# A nanobody against NHP2-like protein 1

NHP2-like protein 1 is a small RNA-binding protein of the spliceosome.

Target sequence: MSEVEVNPKAYPLADAQLTKTLLDLVQQSCNYKQLRKGANEATKTLNRGIAEFIVMAADAEPLEIILHLPLLCEDKNVPYVFVRSKQALGRACGVSRPVIACSITIKEGSQLKPQIQSVQQAIERLLV

The site included an acidic helical patch around Glu74 and Asp75, the adjoining stretch from Asn77 to Tyr80, the C-terminal segment from Gln121 to Val128, and a loop bearing Pro8, Lys9 and Tyr11. The binder was a nanobody that engaged it mainly through CDR2 and CDR3.

Starting nanobody: QVQLVESGGGMVQPGGSLRLSCAASGFTVYDNLMSWVRRAPGKGPEWVSTIRSRIDKTSYADSVKGRFTISRDNAKNTLYLQMNSLKPEDTALYYCATPLWSDGYRKPHWGQGTQVTVSS

Modelled complex:
């Protein structure tokens, strides 16, 4: 096994296949202007009620700087998930720096809605 | 302490109905995402249905959509699965499950299950 040990507080953690789907959707969301980058921006979208779901990086150092997000997501009934790599998330967000959290936002009439709904259901299955 | 106890399983003919119950203690059903999962003989676990915390948003596996209904009774702290138009392929051990916050993160909890057998 070549898997890197992940902090158990980064729950739920996407597997490799879901991670590829998530990062592609993050990139597309950026292109459709449905993406907010950063932990502070993700928090704002949750408080404003405009978040579809939240993606976080399990290798944030320290992880505790983003652990308010799962609690806030649960309070707002917004799906959330961790991917392994803040570098990969940053690249998907279209920036040259690591990103430890981002928010895919609600857009009326979005072309991404079917993909977003599919991912939201996949996240629900991880929460068992 | 956390406990999940499923009941209401039994033997029923194809086309029949059953209602499963999951009595919860140590946490509130209203405040937590709750799921039904089933395990057919010789197979791994299959997700059946989920109800979200604090709202009535539900989701279903394609194989049960339109036939099964998940619900909860917050006063009794109990989750339900109404199963209609049962088929032999619905035969399984049915579990309720929830990921609960413990030690600063979510951990999955399952009950012991209740057996549903659909056969002539």
């Amino acid at each position: 096994m070549s898997e890197v040990e992940v902090n158990p507080k980064a729950y739920p953690l996407a597997d490799a296949q879901l991670t590829k789907t998530l990062l592609d959707l993050v990139q597309q969301s950026c292109n459709y202007k449905q993406l907010r980058k950063g932990a502070n921006e993700a928090t704002k979208t949750l408080n404003r009620g405009i978040a579809e779901f939240i993606v976080m990086a399990a290798d944030a150092e320290p992880l505790e700087i983003i652990l308010h997000l799962p609690l806030l997501c649960e309070d707002k009934n917004v799906p959330y998930v961790f991917v392994r790599s803040k570098q990969a998330l940053g690249r998907a967000c279209g920036v040259s720096r690591p990103v430890i959290a981002c928010s895919i936002t609600i857009k009326e009439g979005s072309q991404l809605k079917p993909q977003i709904q599919s991912v939201q259901q996949a996240i629900e299955r991880l929460l068992v | 302490q956390v406990q999940l106890v499923e009941s209401g399983g039994g033997m029923v003919q194809p086309g029949g109905s059953l209602r499963l119950s999951c009595a919860a203690s140590g946490f509130t059903v209203y405040d937590n995402l709750m799921s039904w999962v089933r395990r057919a003989p010789g197979k791994g676990p299959e997700w059946v249905s989920t109800i979200r915390s604090r709202i009535d948003k539900t989701s279903y596996a394609d194989s049960v959509k339109g036939r099964f209904t998940i619900s909860r009774d917050n006063a009794k702290n109990t989750l339900y699965l109404q199963m209609n138009s049962l088929k032999p392929e619905d035969t399984a051990l049915y579990y309720c499950a929830t990921p609960l916050w413990s030690d600063g993160y979510r951990k999955p909890h399952w009950g012991q299950g209740t057996q549903v057998t659909v056969s002539s």

Numbering is sequential along each chain, and all mutations were in the binder. None of these nanobodies was made or assayed; their structures and binding outcomes are computed.

## Pro99Thr + Pro108Gly

In CDR3, Pro99 rested against target Tyr11 and Leu127, while Pro108 grazed Tyr11 and Val128. With both replaced, the binder was predicted to underperform the starting design. It could not be placed reliably, perhaps because the prolines had stiffened the loop.

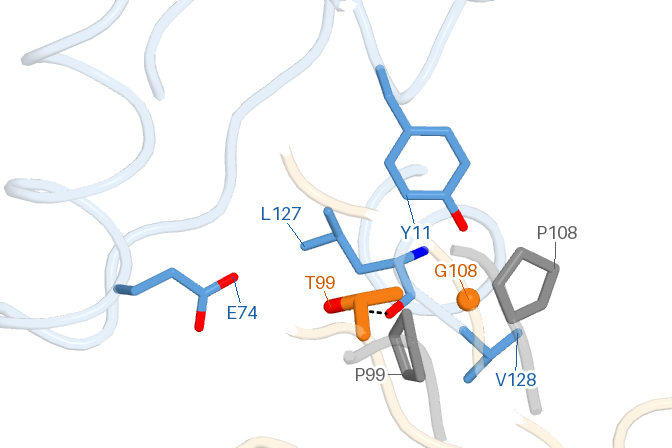
Pro99Thr + Pro108Gly near target Tyr11, Leu127 and Val128, with old side chains gray, new ones orange and target residues blue. Dashes in these pictures mark polar contacts in a single prediction; the discussion ignores those that don't recur across predictions.

## Arg52Leu + Ser53Tyr + Pro108Thr

In CDR2, Arg52 formed a salt bridge with target Glu124, and the Ser53 backbone hydrogen-bonded to target Asn77; Pro108 made only its glancing contacts. The mutant seemed, in the model, to bind less strongly than the starting design. Its orientation was uncertain, though losing a charge pair may have contributed.

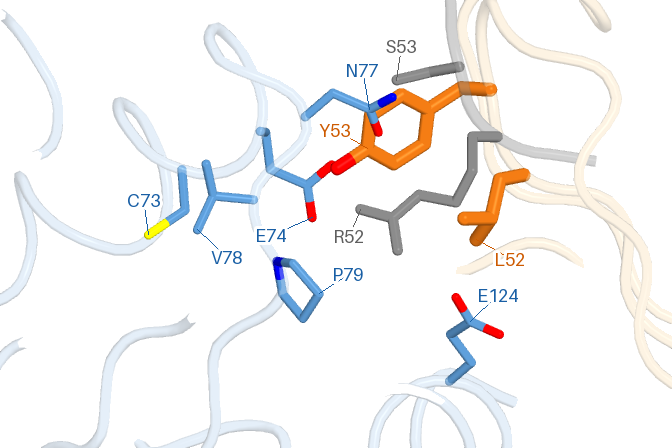
Arg52Leu + Ser53Tyr near target Glu74, Asn77 and Glu124.

## Ile55Asp + Trp101Arg

Ile55 in CDR2 lay against target Asn77. Trp101 in CDR3 covered target Pro70, Leu71 and Glu74, hydrogen-bonding to the last. For predicted binding, the pair was highly beneficial, and the mutant became the best design so far.

Asp55 now hydrogen-bonded to target Asn77, while Arg101 retained the Leu71 contact and formed a salt bridge with Glu74. Binder Arg52 and Arg54 also gained hydrogen bonds to the target backbone. Polar partners probably suited this polar patch better, although neither mutation could be credited alone.

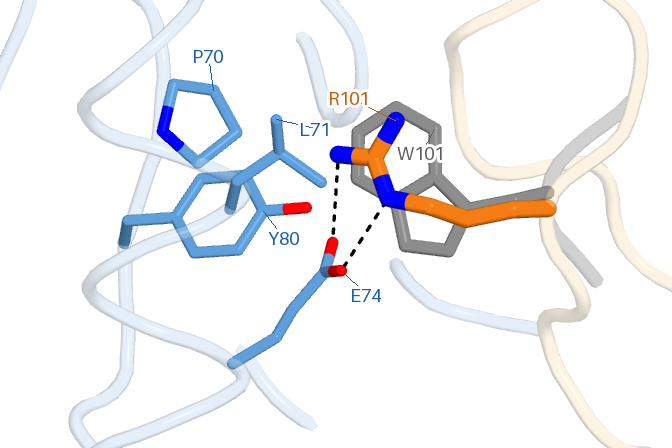
Trp101Arg beside target Pro70, Leu71, Glu74 and Tyr80.

## Ser59Pro + Pro99Leu + Arg101Leu

Ser59 in CDR2 hydrogen-bonded to target Glu124, Pro99 touched target Leu127, and Arg101 paired with target Glu74. With these mutations, the binder was predicted to fall far behind the best design so far. No dependable complex emerged, plausibly because proline and leucine side chains cannot hydrogen-bond to glutamate.

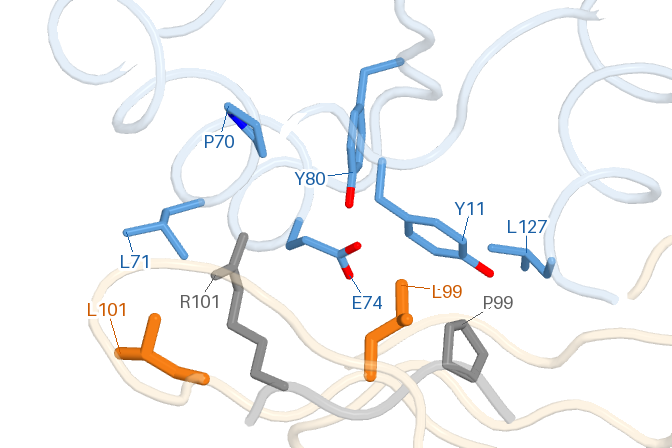
Pro99Leu + Arg101Leu near target Tyr11, Glu74 and Leu127.

## Arg52Asp + Asp103Trp

Arg52 bonded to the backbone of target Asn77, while Asp103 in CDR3 brushed target Lys9. Modelling suggested that this mutant bound much less strongly than the best design so far. Its placement was unresolved; an aspartate near target Glu124 may have been repelled.

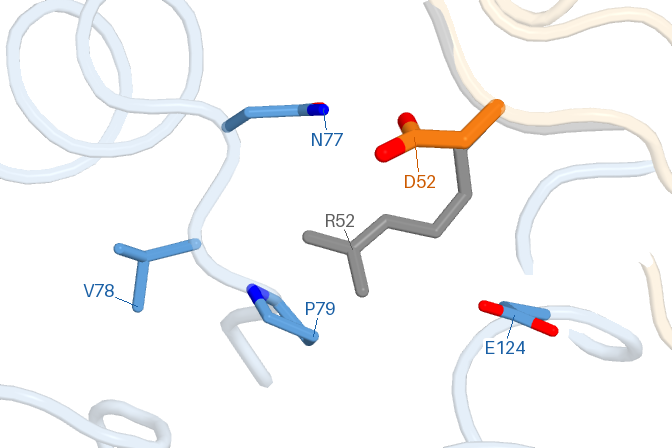
Arg52Asp, laid onto the earlier pose, near target Asn77 and Glu124.

## Arg54Gly + Tyr105His

Arg54 in CDR2 bonded to the backbone of target Glu74 and Asp75, and Tyr105 in CDR3 leaned on target Pro8 and Lys9. For computed binding, the mutations were harmful. Gly54 made no lasting contact, His105 kept only Lys9, and binder Arg52, Ser53 and Asp55 lost hydrogen bonds to target Asn77. Glycine may have loosened the whole CDR2 loop.

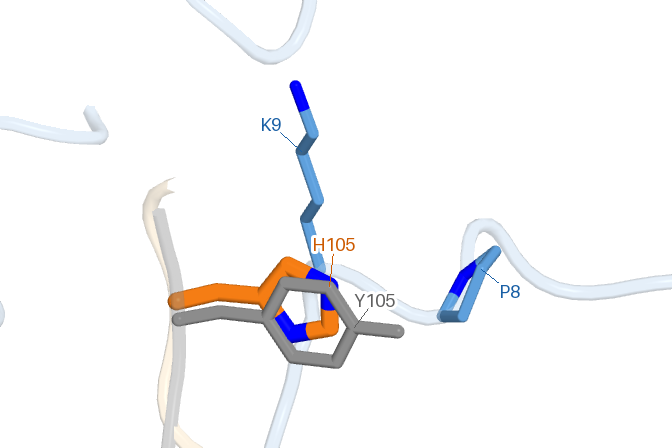
Tyr105His beside target Pro8 and Lys9.

## Asp55Leu + Arg101Trp

Asp55 and Arg101 engaged target Asn77 and Glu74, respectively. With both exchanged, the binder was predicted to trail the best design so far by a wide margin. No trustworthy pose was found. The pair roughly restored the starting chemistry, supporting the value of those polar contacts.

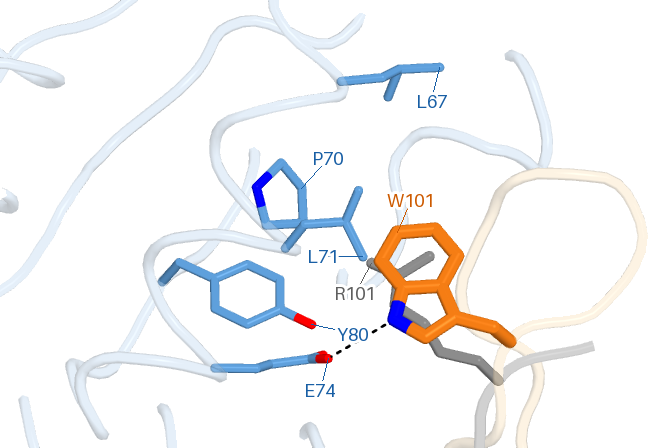
Arg101Trp near target Leu67, Leu71 and Glu74.

## Arg54Lys + Arg101His

Arg54 held the target backbone at Glu74 and Asp75, and Arg101 held the Glu74 side chain. This mutant seemed, by prediction, to bind less strongly than the best design so far. Lys54 found no stable partner, and His101 made a hydrogen bond in place of the salt bridge. Positive charge alone apparently could not reproduce the backbone bonds of arginine's forked guanidinium group.

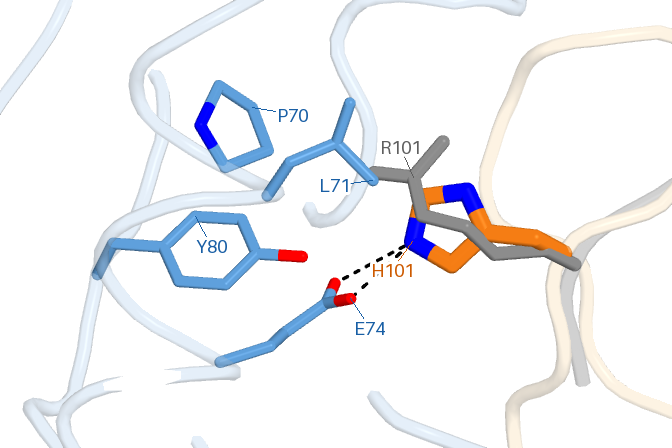
Arg101His beside target Leu71 and Glu74.

## Ala97Val + Arg101Asn + Tyr105His

In CDR3, Ala97 touched target Val128, Arg101 target Leu71 and Glu74, and Tyr105 target Pro8 and Lys9. The combination harmed predicted binding. Val97 kept its contact, but Asn101 only skimmed its partners and His105 lost Pro8. Asparagine, short and neutral, probably served target Glu74 poorly.

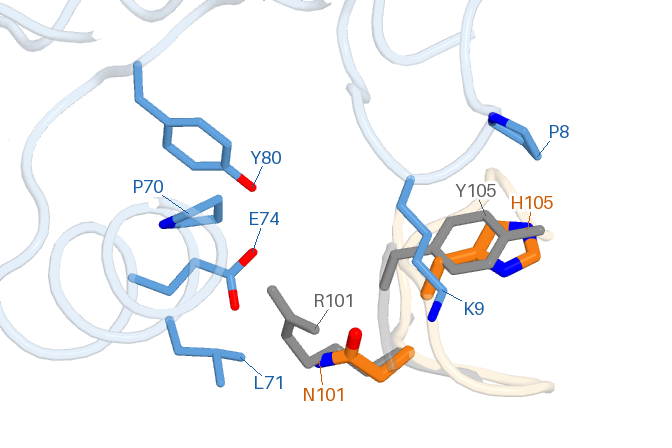
Arg101Asn + Tyr105His near target Pro8, Lys9, Leu71 and Glu74.

## Ala97Trp + Ser102Glu + Tyr105Ser

Ala97 met target Val128, Tyr105 met target Pro8 and Lys9, and Ser102, also in CDR3, had no consistent partner. With these mutations, the binder was predicted to outbind the best design so far, and all three were carried forward.

Trp97 spanned target Leu127 and Val128, and binder Arg101 gained a hydrogen bond to target Tyr80. Glu102 remained unengaged, Ser105 scarcely reached target Lys9, and binder Pro99 and Pro108 lost contacts. Repacking around the target's C-terminus may have helped, but the cause was not isolated.

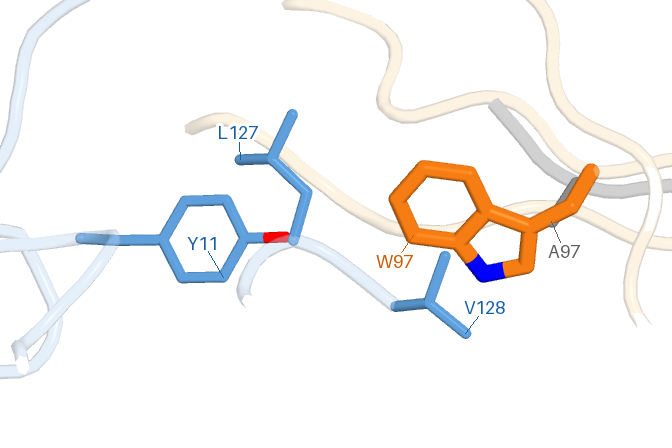
Ala97Trp near target Tyr11, Leu127 and Val128.

## Ser53His + Asp55Leu + Trp97Tyr

Ser53 and Asp55 hydrogen-bonded to target Asn77, while Trp97 covered target Leu127 and Val128. In the model, this mutant bound far less strongly than the new best design. His53 and Tyr97 gained bonds to the target backbone, but binder Arg52 and Arg54 each lost one, and the side chains at 53 and 55 now merely touched Asn77. Disruption of the CDR2 network probably outweighed the gains.

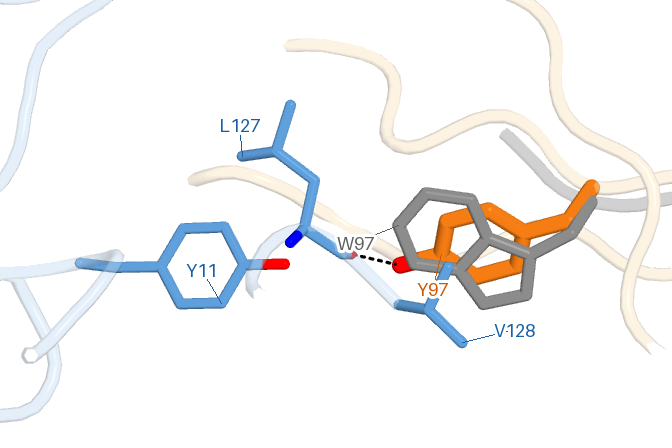
Trp97Tyr beside target Tyr11, Leu127 and Val128.

## Arg54Asn + Trp97Tyr + Arg101Val

Arg54 bonded to the target backbone, Trp97 lay on the target's C-terminus, and Arg101 engaged target Leu71, Glu74 and Tyr80. For predicted binding, replacing them was very harmful. The complex was poorly defined, possibly because both arginines were gone from the acidic patch.

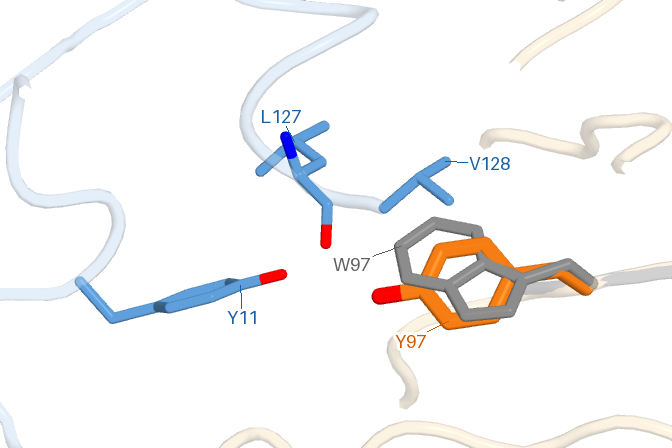
Trp97Tyr, superimposed on the earlier pose, near target Leu127 and Val128.

## Arg52Ile + Arg101Tyr

Arg52 reached the backbone of target Asn77, and Arg101 paired with target Glu74. With isoleucine and tyrosine in place, the binder was expected to underperform the best design so far severely. No clear arrangement emerged; removing two positive charges near target glutamates was a plausible cause.

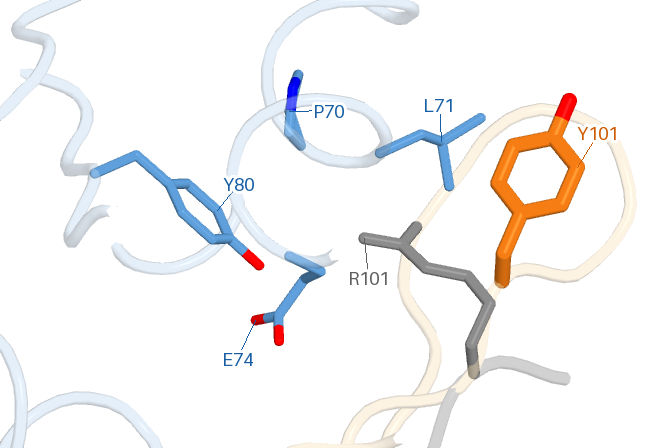
Arg101Tyr near target Leu71, Glu74 and Tyr80.

## Arg52Leu + Ser59Met

Arg52 and Ser59 hydrogen-bonded to target Asn77 and Glu124, respectively. The mutant was computed to bind much more weakly than the best design so far. It lacked a reliable pose, suggesting that binder Arg101 could not compensate for nonpolar replacements at these CDR2 positions.

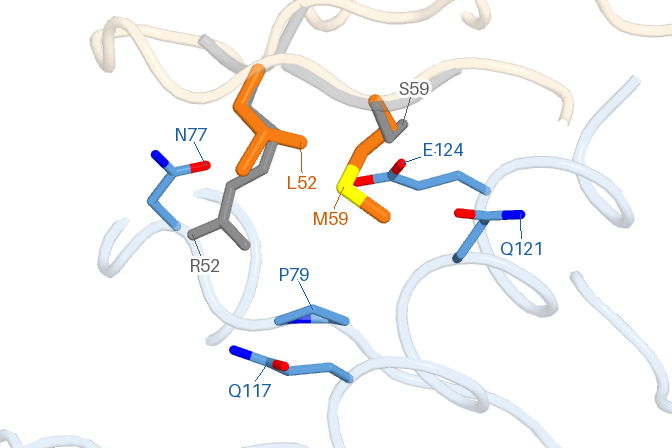
Arg52Leu + Ser59Met, laid onto the earlier pose, near target Asn77, Gln121 and Glu124.

## Ser53Asp + Ser59Asn + Arg101Trp

Ser53 bonded to target Asn77, Ser59 to target Glu124, and Arg101 to target Glu74 and Tyr80. For modelled binding, the mutations were strongly detrimental. The geometry remained uncertain, but adding an acid while removing a base probably suited this acidic region badly.

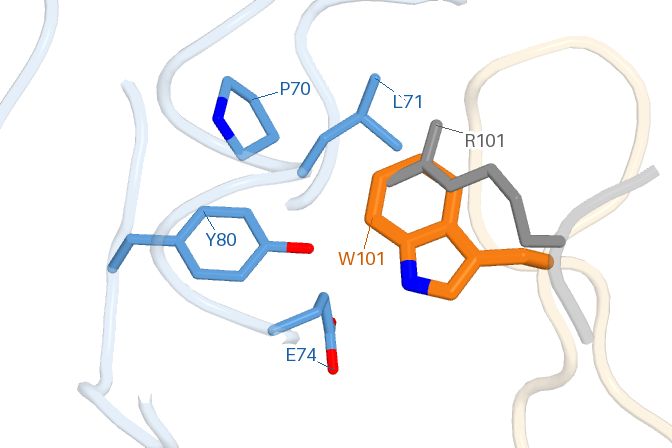
Arg101Trp beside target Pro70, Glu74 and Tyr80.

## Ser35Arg + Arg54Lys + Arg101Lys

Ser35 in CDR1 had no persistent contact, whereas both arginines gripped the target around Glu74. With these mutations, the binder was predicted to fall well short of the best design so far. The pose shifted: Arg35 paired with target Glu124, Lys54 disengaged, and Lys101 kept only target Leu71. The new salt bridge apparently did not repay those losses.

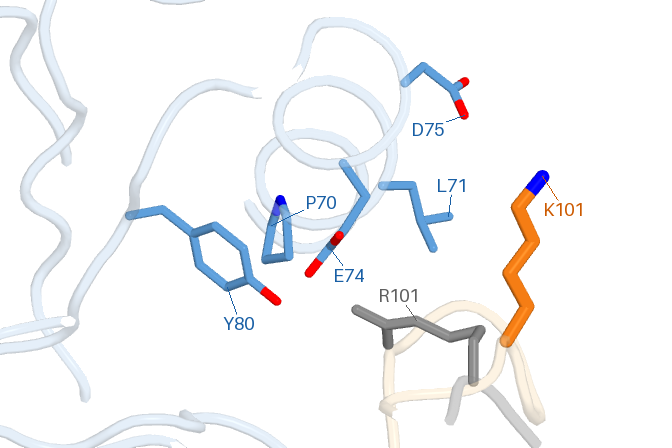
Arg101Lys near target Leu71, Glu74 and Asp75.

## Arg52Val + Arg101Tyr

Arg52 and Arg101 anchored their loops to target Asn77 and Glu74. This mutant seemed, by prediction, to bind far less strongly than the best design so far. Like its isoleucine counterpart, it could not be positioned with confidence, presumably for the same reason.

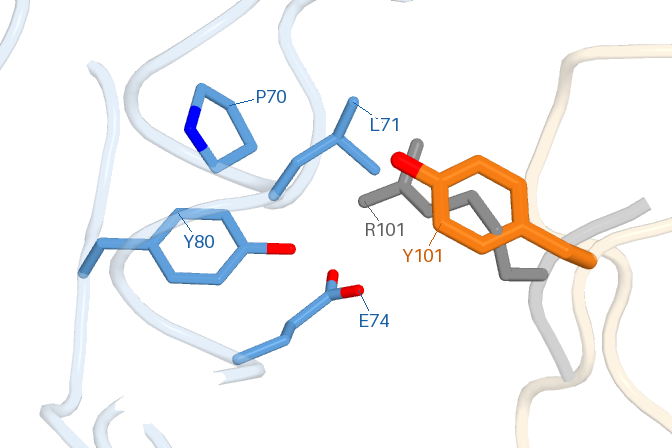
Arg101Tyr, overlaid on the earlier pose, near target Glu74 and Tyr80.

## Trp97Ala + Ser105Arg

Trp97 covered target Leu127 and Val128, while Ser105 grazed target Lys9. For predicted binding, the pair was beneficial, and it was retained. Ala97 touched only Val128, Arg105 lay against Lys9, and binder Leu33 and Arg52 gained contact with target Glu124. The tryptophan was thus dispensable in this setting, though the contacts did not clearly explain the gain.

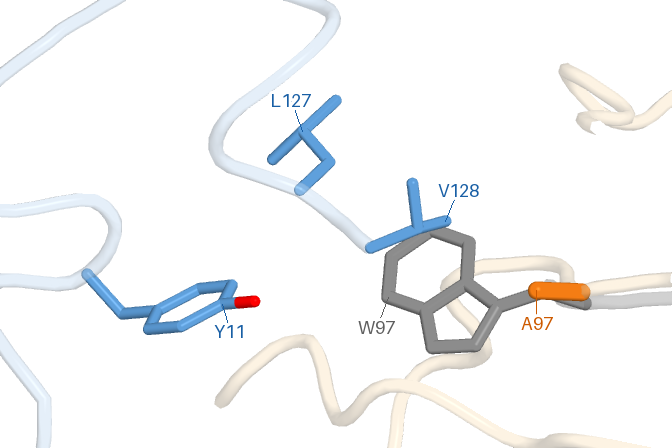
Trp97Ala near target Tyr11, Leu127 and Val128.

## What the target wants from a binder

This last mutant was the best overall. It carried Ile55Asp + Trp101Arg + Ser102Glu + Tyr105Arg and was predicted to bind far better than the starting design, with a confidently modelled interface.

Final nanobody: QVQLVESGGGMVQPGGSLRLSCAASGFTVYDNLMSWVRRAPGKGPEWVSTIRSRDDKTSYADSVKGRFTISRDNAKNTLYLQMNSLKPEDTALYYCATPLREDGRRKPHWGQGTQVTVSS

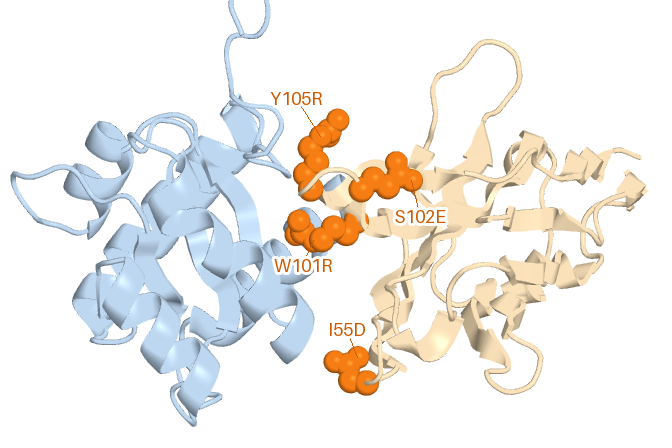
The final complex, with the target pale blue, the binder pale orange and side chains that differ from the start as orange spheres.

The predictions favored a polar core. At binder position 101 they preferred arginine, which lay along target Leu71 and paired with Glu74. In CDR2 they favored Arg52 for target Asn77 and Glu124, Arg54 for the backbone of target Glu74 and Asp75, and small hydrogen-bonding side chains, Ser53 and Asp55, around target Asn77.

Binder Ala97, Pro99 and Pro108 supplied nonpolar contact with the target's C-terminus, while Trp47 met target Arg125 and Arg106 also paired with target Glu74; those last two binder residues were never varied. Positions 97 and 105 accepted both small and large side chains.

The predictions disfavored hydrophobic replacements in CDR2, removal of Pro99, and loss of Arg52, Arg54 or Arg101, even where lysine preserved the charge. Because every mutant combined several mutations, these preferences remain inferences from recurring patterns.